Design review of a nanobody against YceD

The target is YceD, the large ribosomal RNA subunit accumulation protein, from Thioalkalivibrio, and the sequence used may cover just one domain of it. The binder is a 115-residue nanobody (VHH). Every structure and binding effect described here is a computed prediction, and none of the binders has been made or tested.

Target sequence: MSRIPVSLDPWQPRARHLEFEGDLRAEELPRLRADALPGHPLRVHAQFQLERGALDEIRLSGTITGELWQTCQRCLQPMAWEFRLEPDAVLLPPEGTPAGMSEGDDFVALEADGLLRPAAWVEEEILLAWPLVPRHADCEPAAGAEFEEGEGAENPFAVLEQLKKGGPDRGGS

Starting nanobody: QVQLVESGGALVQPGGSLRLSCAASGFTLSDYVVRWYRQAPGKEREWVAGMSSSGLTTSYEDSVKGRFTISRDDARNTVYLQMNSLKPEDTAVYYCNVVDNPQYWGQGTQVTVSS

Predicted starting complex, target first:
């Protein structure tokens, strides 16, 4: 198992199985660092493999674990998000579209230079998994926090409309 | 002025197809992670599909893999969800979500799969 490279060419002369593991530094994760709550730990560990399948497809799979901090949307205090992601996707070459390979798969396309950049990929996987409503399991609402607490018989759609307060009042009036 | 507007929801028979659209205005959609969520009556909102801002990484909830495809047209500032082989359990309001701080949501579009 090798350290995580800055970039790799998955199509060079190859073994059927390549494995990488290591920690990623915050400097390698600029979008996560920008979105995470500053002054708190940002830890990311990735283990992943590239496997060549029977149809010469390359499958990228692994485990991404770590911790970052967010603002709880209920109490507005800091909260840790501890994550464990298990991506499993087919690599798409930059010039090719694998006809017939879209069934039942997730996909990771390569950059135009044909290289995979593991830190960027790991960062994208974490951002894709970003919590819908970051909140503590058990906390008290802060003053002025208004969401999903449902006020009884309200239409669920009306609650979602409140969460979307960028709509008609900003654009339509 | 930021808006997300979903469209394309309809009543369709099982086995049918629909394409949902989510048009963004007031910002550039390709700067953000975009996700589709759905919510059936009396149930919690569930993730369906997502696309990274680069467009390079896409992922799907297991029950929709192979049937649903997320795509993006940067010129139209629009993300799509192509839904094939629809089943009654796909019946829900579908929402477009943009990951930002705070997150942005559309108003939703109703998909009903019924004979």
């Amino acid at each position: 198992m090798s350290r995580i490279p800055v970039s790799l060419d998955p199509w060079q002369p190859r073994a059927r199985h390549l494995e990488f593991e290591g920690d990623l530094r915050a400097e390698e994760l600029p979008r996560l660092r920008a979105d995470a709550l500053p002054g708190h730990p940002l830890r990311v560990h990735a283990q992943f493999q590239l496997e060549r399948g029977a149809l010469d497809e390359i499958r990228l799979s692994g485990t991404i674990t770590g911790e970052l901090w967010q603002t709880c949307q209920r109490c507005l205090q800091p909260m840790a998000w501890e994550f464990r992601l298990e991506p499993d996707a087919v690599l798409l070459p930059p010039e090719g579209t694998p006809a017939g390979m879209s069934e039942g798969d997730d996909f990771v396309a390569l950059e135009a230079d044909g290289l995979l950049r593991p830190a960027a990929w790991v960062e994208e996987e974490i951002l894709l998994a970003w919590p819908l409503v970051p909140r503590h399991a058990d906390c008290e609402p802060a003053a002025g926090a208004e969401f999903e607490e449902g006020e009884g018989a309200e239409n669920p759609f009306a609650v979602l409309e409140q969460l979307k307060k960028g709509g008609p009042d900003r654009g339509g009036s | 002025q930021v808006q997300l507007v979903e469209s394309g929801g309809a009543l369709v028979q099982p086995g049918g197809s629909l394409r949902l659209s989510c048009a963004a205005s007031g910002f550039t959609l390709s700067d953000y992670v975009v996700r589709w969520y759905r919510q059936a009556p009396g149930k919690e909102r569930e993730w369906v599909a997502g696309m990274s801002s680069s467009g390079l990484t896409t992922s799907y909830e297991d029950s929709v893999k192979g049937r649903f495809t997320i795509s993006r047209d940067d010129a139209r500032n629009t993300v799509y969800l192509q839904m094939n082989s629809l089943k009654p359990e796909d019946t829900a309001v579908y929402y477009c979500n943009v990951v930002d701080n705070p997150q942005y949501w559309g108003q939703g579009t109703q998909v009903t799969v019924s004979s």

Residues are numbered sequentially along each chain, with no antibody numbering scheme. The site on the target centers on a helix carrying acidic E124 and hydrophobic L127 and L128, followed by a loop with W130, P131 and L132. The starting binder places CDR1 and CDR3 against the hydrophobic part, while CDR2 reaches the target's E124, its R31 and a second loop around F107. Each round makes one or more replacements in the running best, which is initially this starting design.

Round 1. S54Y replaces a CDR2 serine that hydrogen-bonds to the target's E124. Predicted binding is weaker, so the starting design remains the running best. The tyrosine finds no stable partner, and the binder shifts, bringing its N101 against the target's D35. The likely cost is a hydrogen bond given up for a large ring that has nothing to rest on.

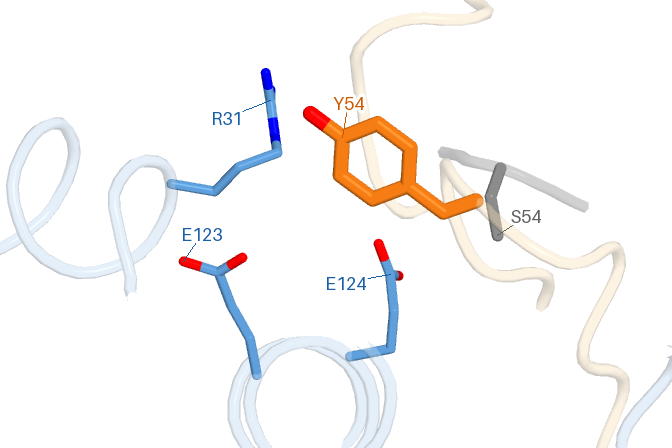
S54Y near the target's R31, E123 and E124, with the old side chain in gray, the new one in orange and target residues in blue. Only one of the repeated predictions is pictured each time, with dashes for its possible hydrogen bonds; a bond that most other predictions lack is treated as absent in the text.

Round 2. S52H changes another CDR2 serine, one that lies against the target's E124 and hydrogen-bonds to it. Predicted binding is stronger, and this becomes the running best. The histidine contacts the target's W121, E124, E125 and L128 and forms a hydrogen bond to E125. As the binder settles, its S54 and T57 lose their bonds to E124, while S53 gains one through its backbone and V33 and R35 pack more widely on the helix. Histidine probably suits this spot because its ring can both cover nonpolar surface and donate a hydrogen bond to a carboxylate.

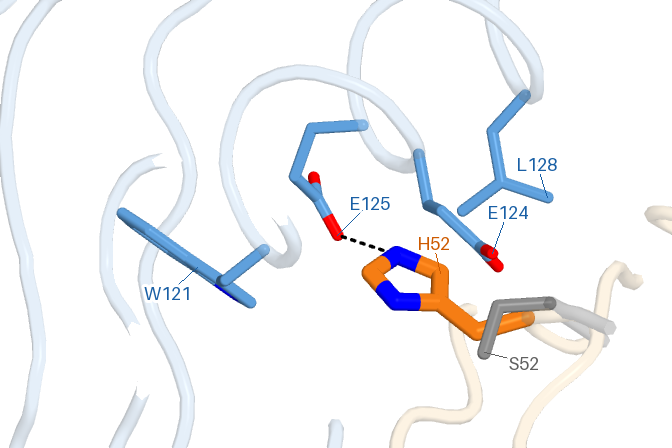
S52H with the target's W121, E124, E125 and L128.

Round 3. S59G removes the side chain of a CDR2 serine that rests on the target's D106. The result is much weaker predicted binding, and the replacement is dropped. Glycine hardly reaches D106, and in the shifted pose the binder's H52 loses contact with the target's W121. That is a large penalty for so few atoms, so the added flexibility of glycine may also be loosening CDR2.

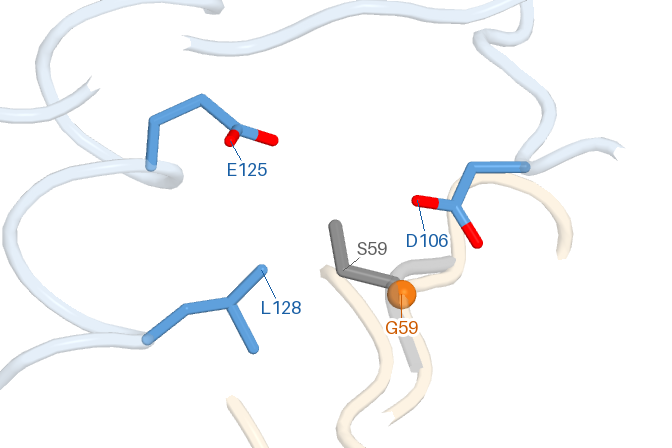
S59G with the target's D106, E125 and L128.

Round 4. N101S shortens a CDR3 asparagine that sits against the target's D35. Predicted binding is essentially unchanged, and the running best keeps N101. Although the pose moves, serine makes the same contact, which suggests that either small polar residue will serve here.

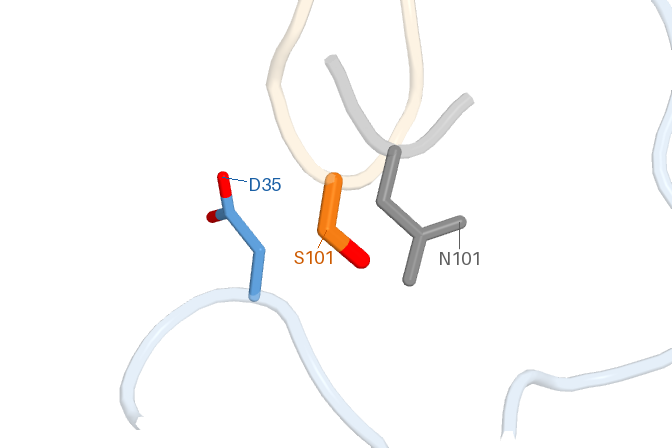
N101S beside the target's D35.

Round 5. S53A+T58I+S59K alters three CDR2 residues. S53 hydrogen-bonds to the target's E124, T58 pairs backbone to backbone with its F107, and S59 touches its D106. Together the replacements make predicted binding weaker, and none is kept. I58 retains the backbone pairing and adds packing on F107, and K59 forms salt bridges with D106 and E125. However, A53 has no lasting contact, and the binder's H52 loses both its contact with W121 and its bond to E125. The new contacts seem not to compensate for the disturbance at the helix, though no single replacement can be blamed.

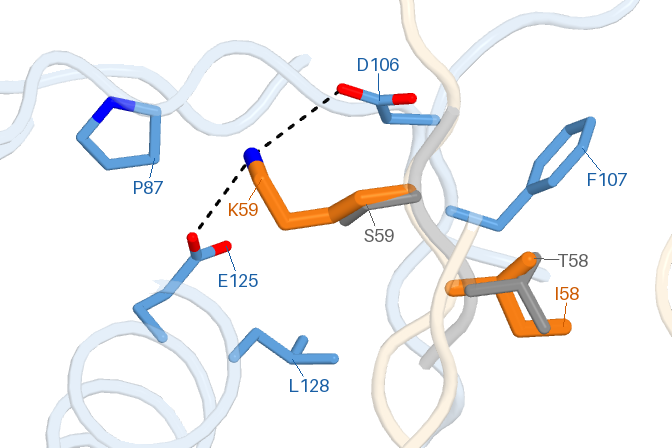
S59K and T58I with the target's P87, D106, F107, E125 and L128.

Round 6. S53P+S54T+Y104R replaces the CDR2 serine bonded to the target's E124, a neighbor that now only grazes E124, and a CDR3 tyrosine with no stable contact. Predicted binding is far weaker, and the variant is discarded. It cannot be placed on the target with confidence, so there are no new contacts to read. Proline has neither a hydroxyl nor a backbone NH to offer E124, which makes S53P a plausible cause, but the other two may contribute.

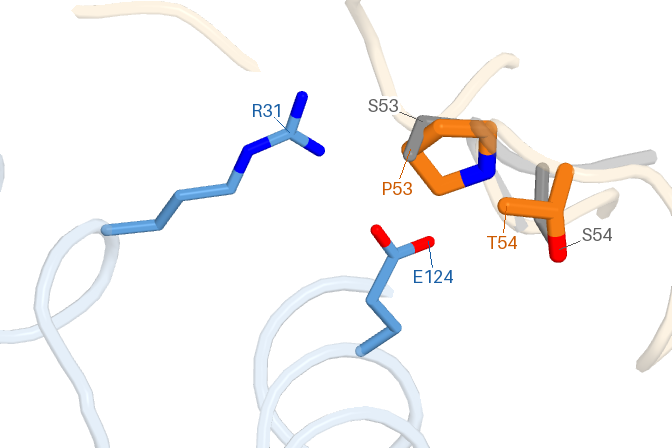
S53P and S54T near the target's R31 and E124, with the variant overlaid on the earlier design's pose.

Round 7. V34G+S54T+L56M involves two residues at the margin of the interface: CDR1's V34 brushes the target's L128, and S54 brushes its E124. The third, L56 in CDR2, lies on the target's A109, L110 and E111 and shares a backbone hydrogen bond with A109. This set gives weaker predicted binding and is not carried forward. M56 moves onto L92 and A109 without the backbone bond, while G34 and T54 remain peripheral. The contacts do not settle the cause. Position 34 usually points into the nanobody's core, so glycine there may undermine the support for CDR1.

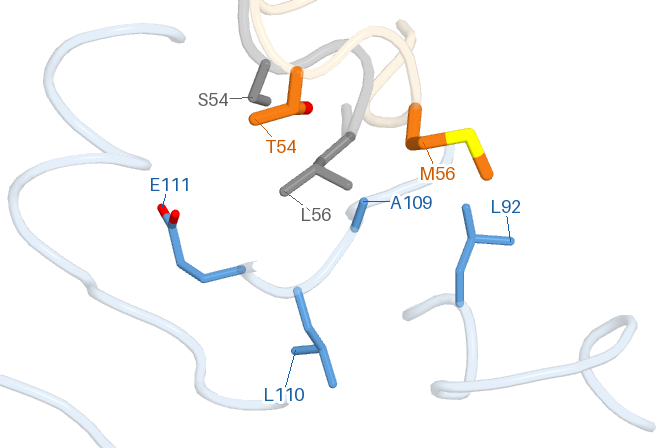
L56M and S54T with the target's L92, A109, L110 and E111.

Round 8. S53V changes only the CDR2 serine that holds the target's E124 through both side chain and backbone. Predicted binding becomes much weaker, and the serine stays. No reliable pose emerges. Valine cannot donate a side-chain hydrogen bond, and its branched, nonpolar bulk would probably crowd the carboxylate. Because it is made alone, this replacement shows that position 53 is sensitive in its own right.

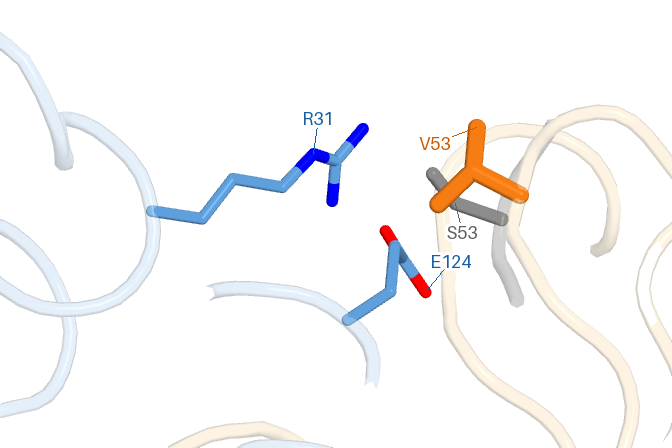
S53V near the target's R31 and E124.

Round 9. D31N neutralizes a CDR1 aspartate whose backbone hydrogen-bonds to the target's R31. There is no real change in predicted binding, and the running best retains the aspartate. Asparagine keeps the same bond, as expected of a main-chain contact, so the negative charge appears to add little.

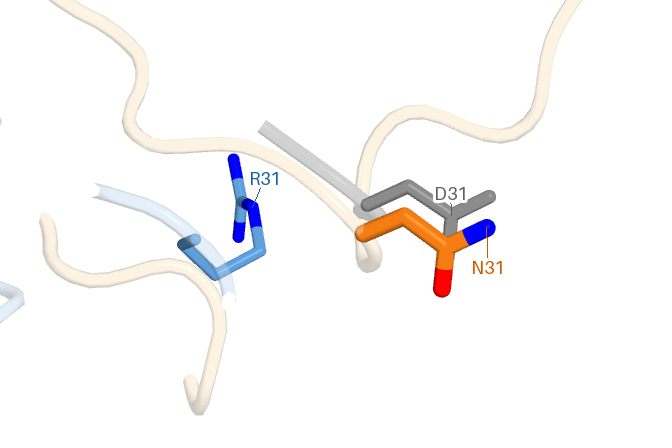
The binder's D31N beside the target's R31.

Round 10. S53G+S54E+D100W replaces the two CDR2 serines at the target's E124, one bonded and one barely in reach, along with a CDR3 aspartate that lies near the like charge of the target's D35. Far weaker predicted binding follows, and all three are set aside. The model finds no dependable pose. Losing the S53 hydroxyl while adding an acid near E124 could account for this, and the effect of the tryptophan cannot be separated out.

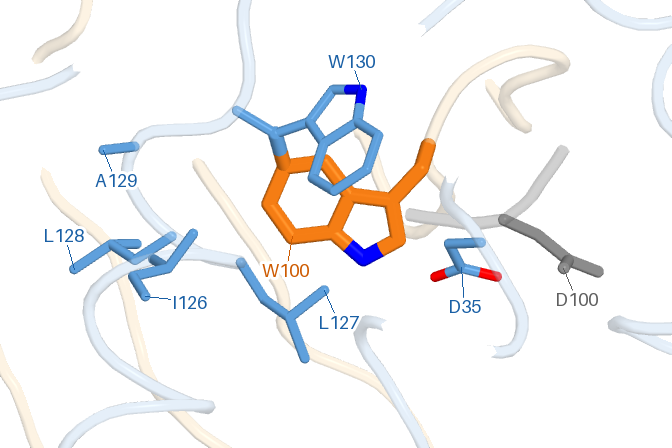
D100W with the target's D35, I126, L127, L128, A129 and W130.

Round 11. L56R+D100L+Y104L changes the CDR2 leucine on the target's A109, L110 and E111, the CDR3 aspartate near its D35, and the CDR3 tyrosine that has no lasting contact. The combination yields stronger predicted binding and becomes the running best. R56 packs on L92 and A109, without the backbone bond to A109, and neither new leucine holds a contact. The pose shifts so that the binder's T58 bonds to the backbone of the target's D105 and its Y60 lies on G104 and D105, while its K65 leaves G104. Relief of the repulsion with D35 and a more positive binder facing an acidic surface are both plausible reasons, but no replacement is isolated. M56 touched the same two residues in round 7, so that packing alone is an unlikely explanation.

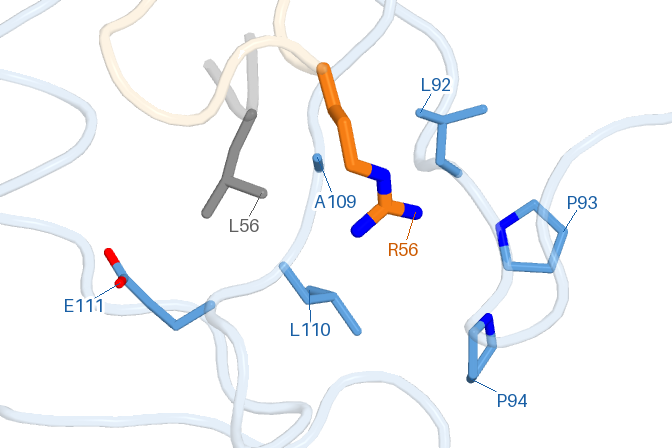
L56R with the target's L92, P93, P94, A109, L110 and E111.

Round 12. R35E+G50Y+V99T acts on the center of the interface. CDR1's R35 packs on the target's L128 and W130 and hydrogen-bonds to their backbones, CDR2's G50 just reaches L128, and CDR3's V99 lies on L127 and W130. Predicted binding is much weaker, so the running best stands. No trustworthy pose is found. Glutamate cannot donate hydrogen bonds to backbone carbonyls, tyrosine may not fit where glycine did, and threonine puts a hydroxyl against a hydrophobic patch. Any of these could be responsible.

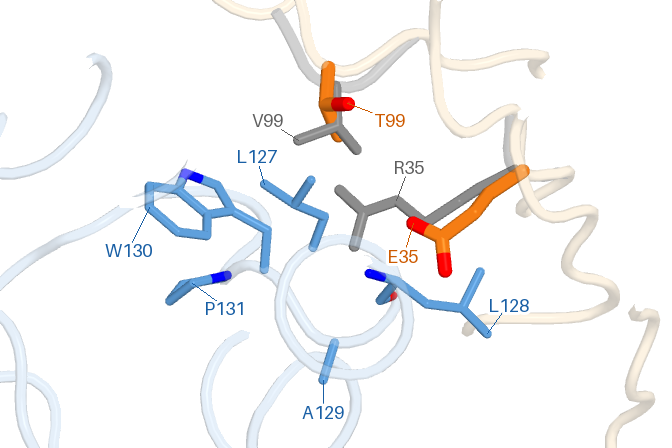
R35E and V99T near the target's L127, L128, A129, W130 and P131, with the variant overlaid on the earlier design's pose.

Round 13. V33T+G50E+S53N replaces a CDR1 valine packed on the target's E124, L127 and L128, the glycine beside L128, and the serine bonded to E124. For this variant predicted binding is far weaker, and nothing is retained. Its placement is too uncertain to give contacts. The set brings a hydroxyl and a charge toward the target's leucines, and asparagine may be too long to reproduce the serine's bond, though their individual effects are unknown.

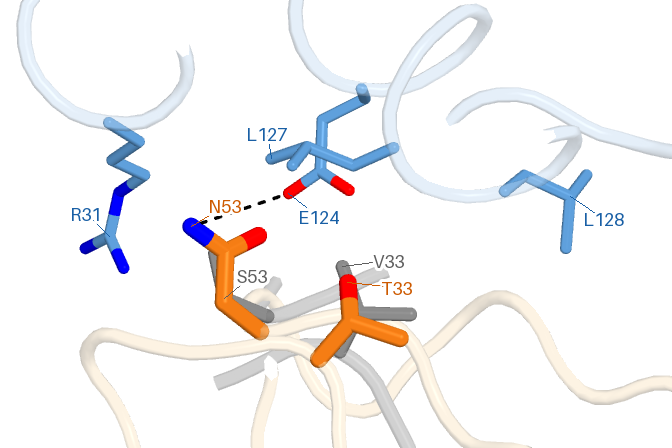
V33T and S53N with the target's R31, E124, L127 and L128.

Round 14. R35P replaces only the CDR1 arginine that packs on the target's L128 and W130 and bonds to their backbones. It makes predicted binding much weaker, and the arginine is kept. The variant has no convincing pose. Proline can supply neither the reach nor the hydrogen bonds of arginine, but it may also distort the binder's strand, so the loss need not come entirely from the interface.

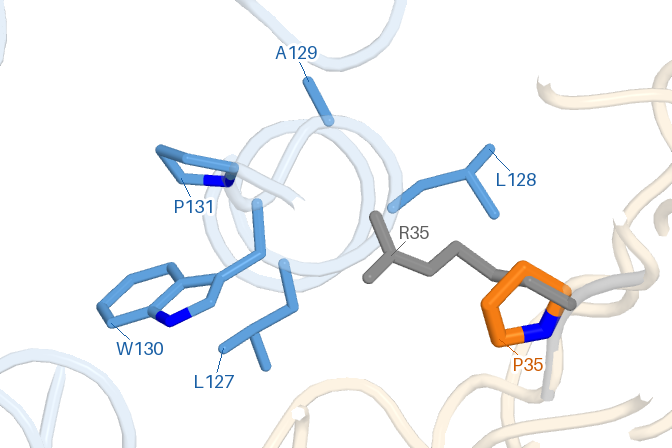
R35P near the target's L127, L128, A129, W130 and P131, with the variant overlaid on the earlier design's pose.

Round 15. S53D+S59R+V99K puts charges at three binder positions. S53 bonds to the target's E124, S59 now bonds to its R170, and V99 covers its L127 and W130. Predicted binding is far weaker, and the running best is unchanged. No pose is assigned with confidence. Each replacement has a plausible fault: D53 would face another acid, R59 another arginine, and K99 a hydrophobic surface.

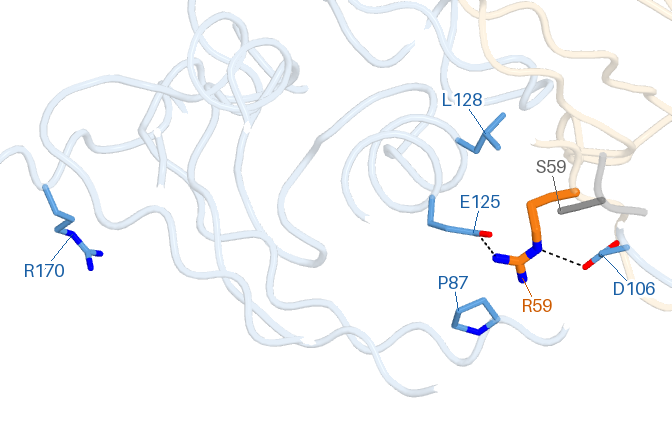
S59R with the target's P87, D106, E125, L128 and R170.

The best design overall is the one from round 11, which carries S52H+L56R+D100L+Y104L. Its predicted binding is much stronger than that of the starting nanobody, and its interface is modelled with confidence.

Final nanobody: QVQLVESGGALVQPGGSLRLSCAASGFTLSDYVVRWYRQAPGKEREWVAGMHSSGRTTSYEDSVKGRFTISRDDARNTVYLQMNSLKPEDTAVYYCNVVLNPQLWGQGTQVTVSS

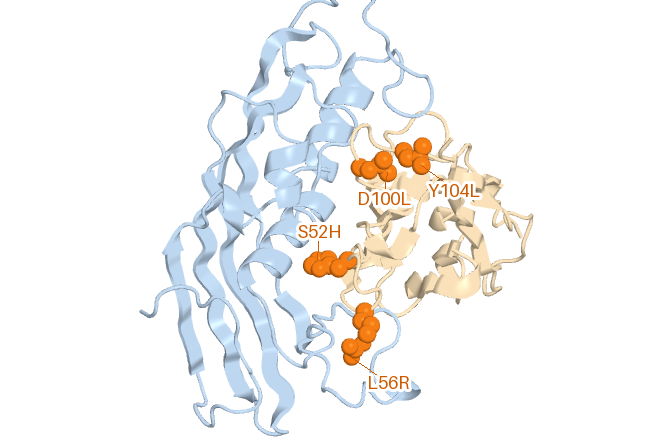
The whole final complex, with the target in pale blue, the binder in pale orange and the side chains that differ from the start as orange spheres.

At the target's acidic helix, the predictions favor hydrogen-bond donors of the right size. Histidine at binder position 52 packs on W121 and bonds to E124 and E125, and it is the only replacement that strengthens predicted binding alone. Serine at 53 holds E124, and every variant without it fares worse, although only valine was tried singly.

At the hydrophobic patch, the favored arrangement keeps the binder's V33 and V99 over the target's L127, L128 and W130, with R35 bonding to the backbone there and little bulk at position 50. Support for 33, 50 and 99 comes only from combined replacements. The binder's Y37, R45 and W105 cover the target's L132 and were never varied.

Along the target's loop from G104 to A109, the binder's T57, T58 and Y60 make hydrogen bonds involving the backbone, K65 pairs with D106, and serine remains the preferred residue at 59. Arginine at 56 and leucines at 100 and 104 are favored as a set, while binder positions 31 and 101 tolerate conservative changes. The predictions argue against valine at 53, tyrosine at 54, glycine at 59 and proline at 35. Less directly, they also argue against acids facing E124 and polar or charged groups on the hydrophobic patch.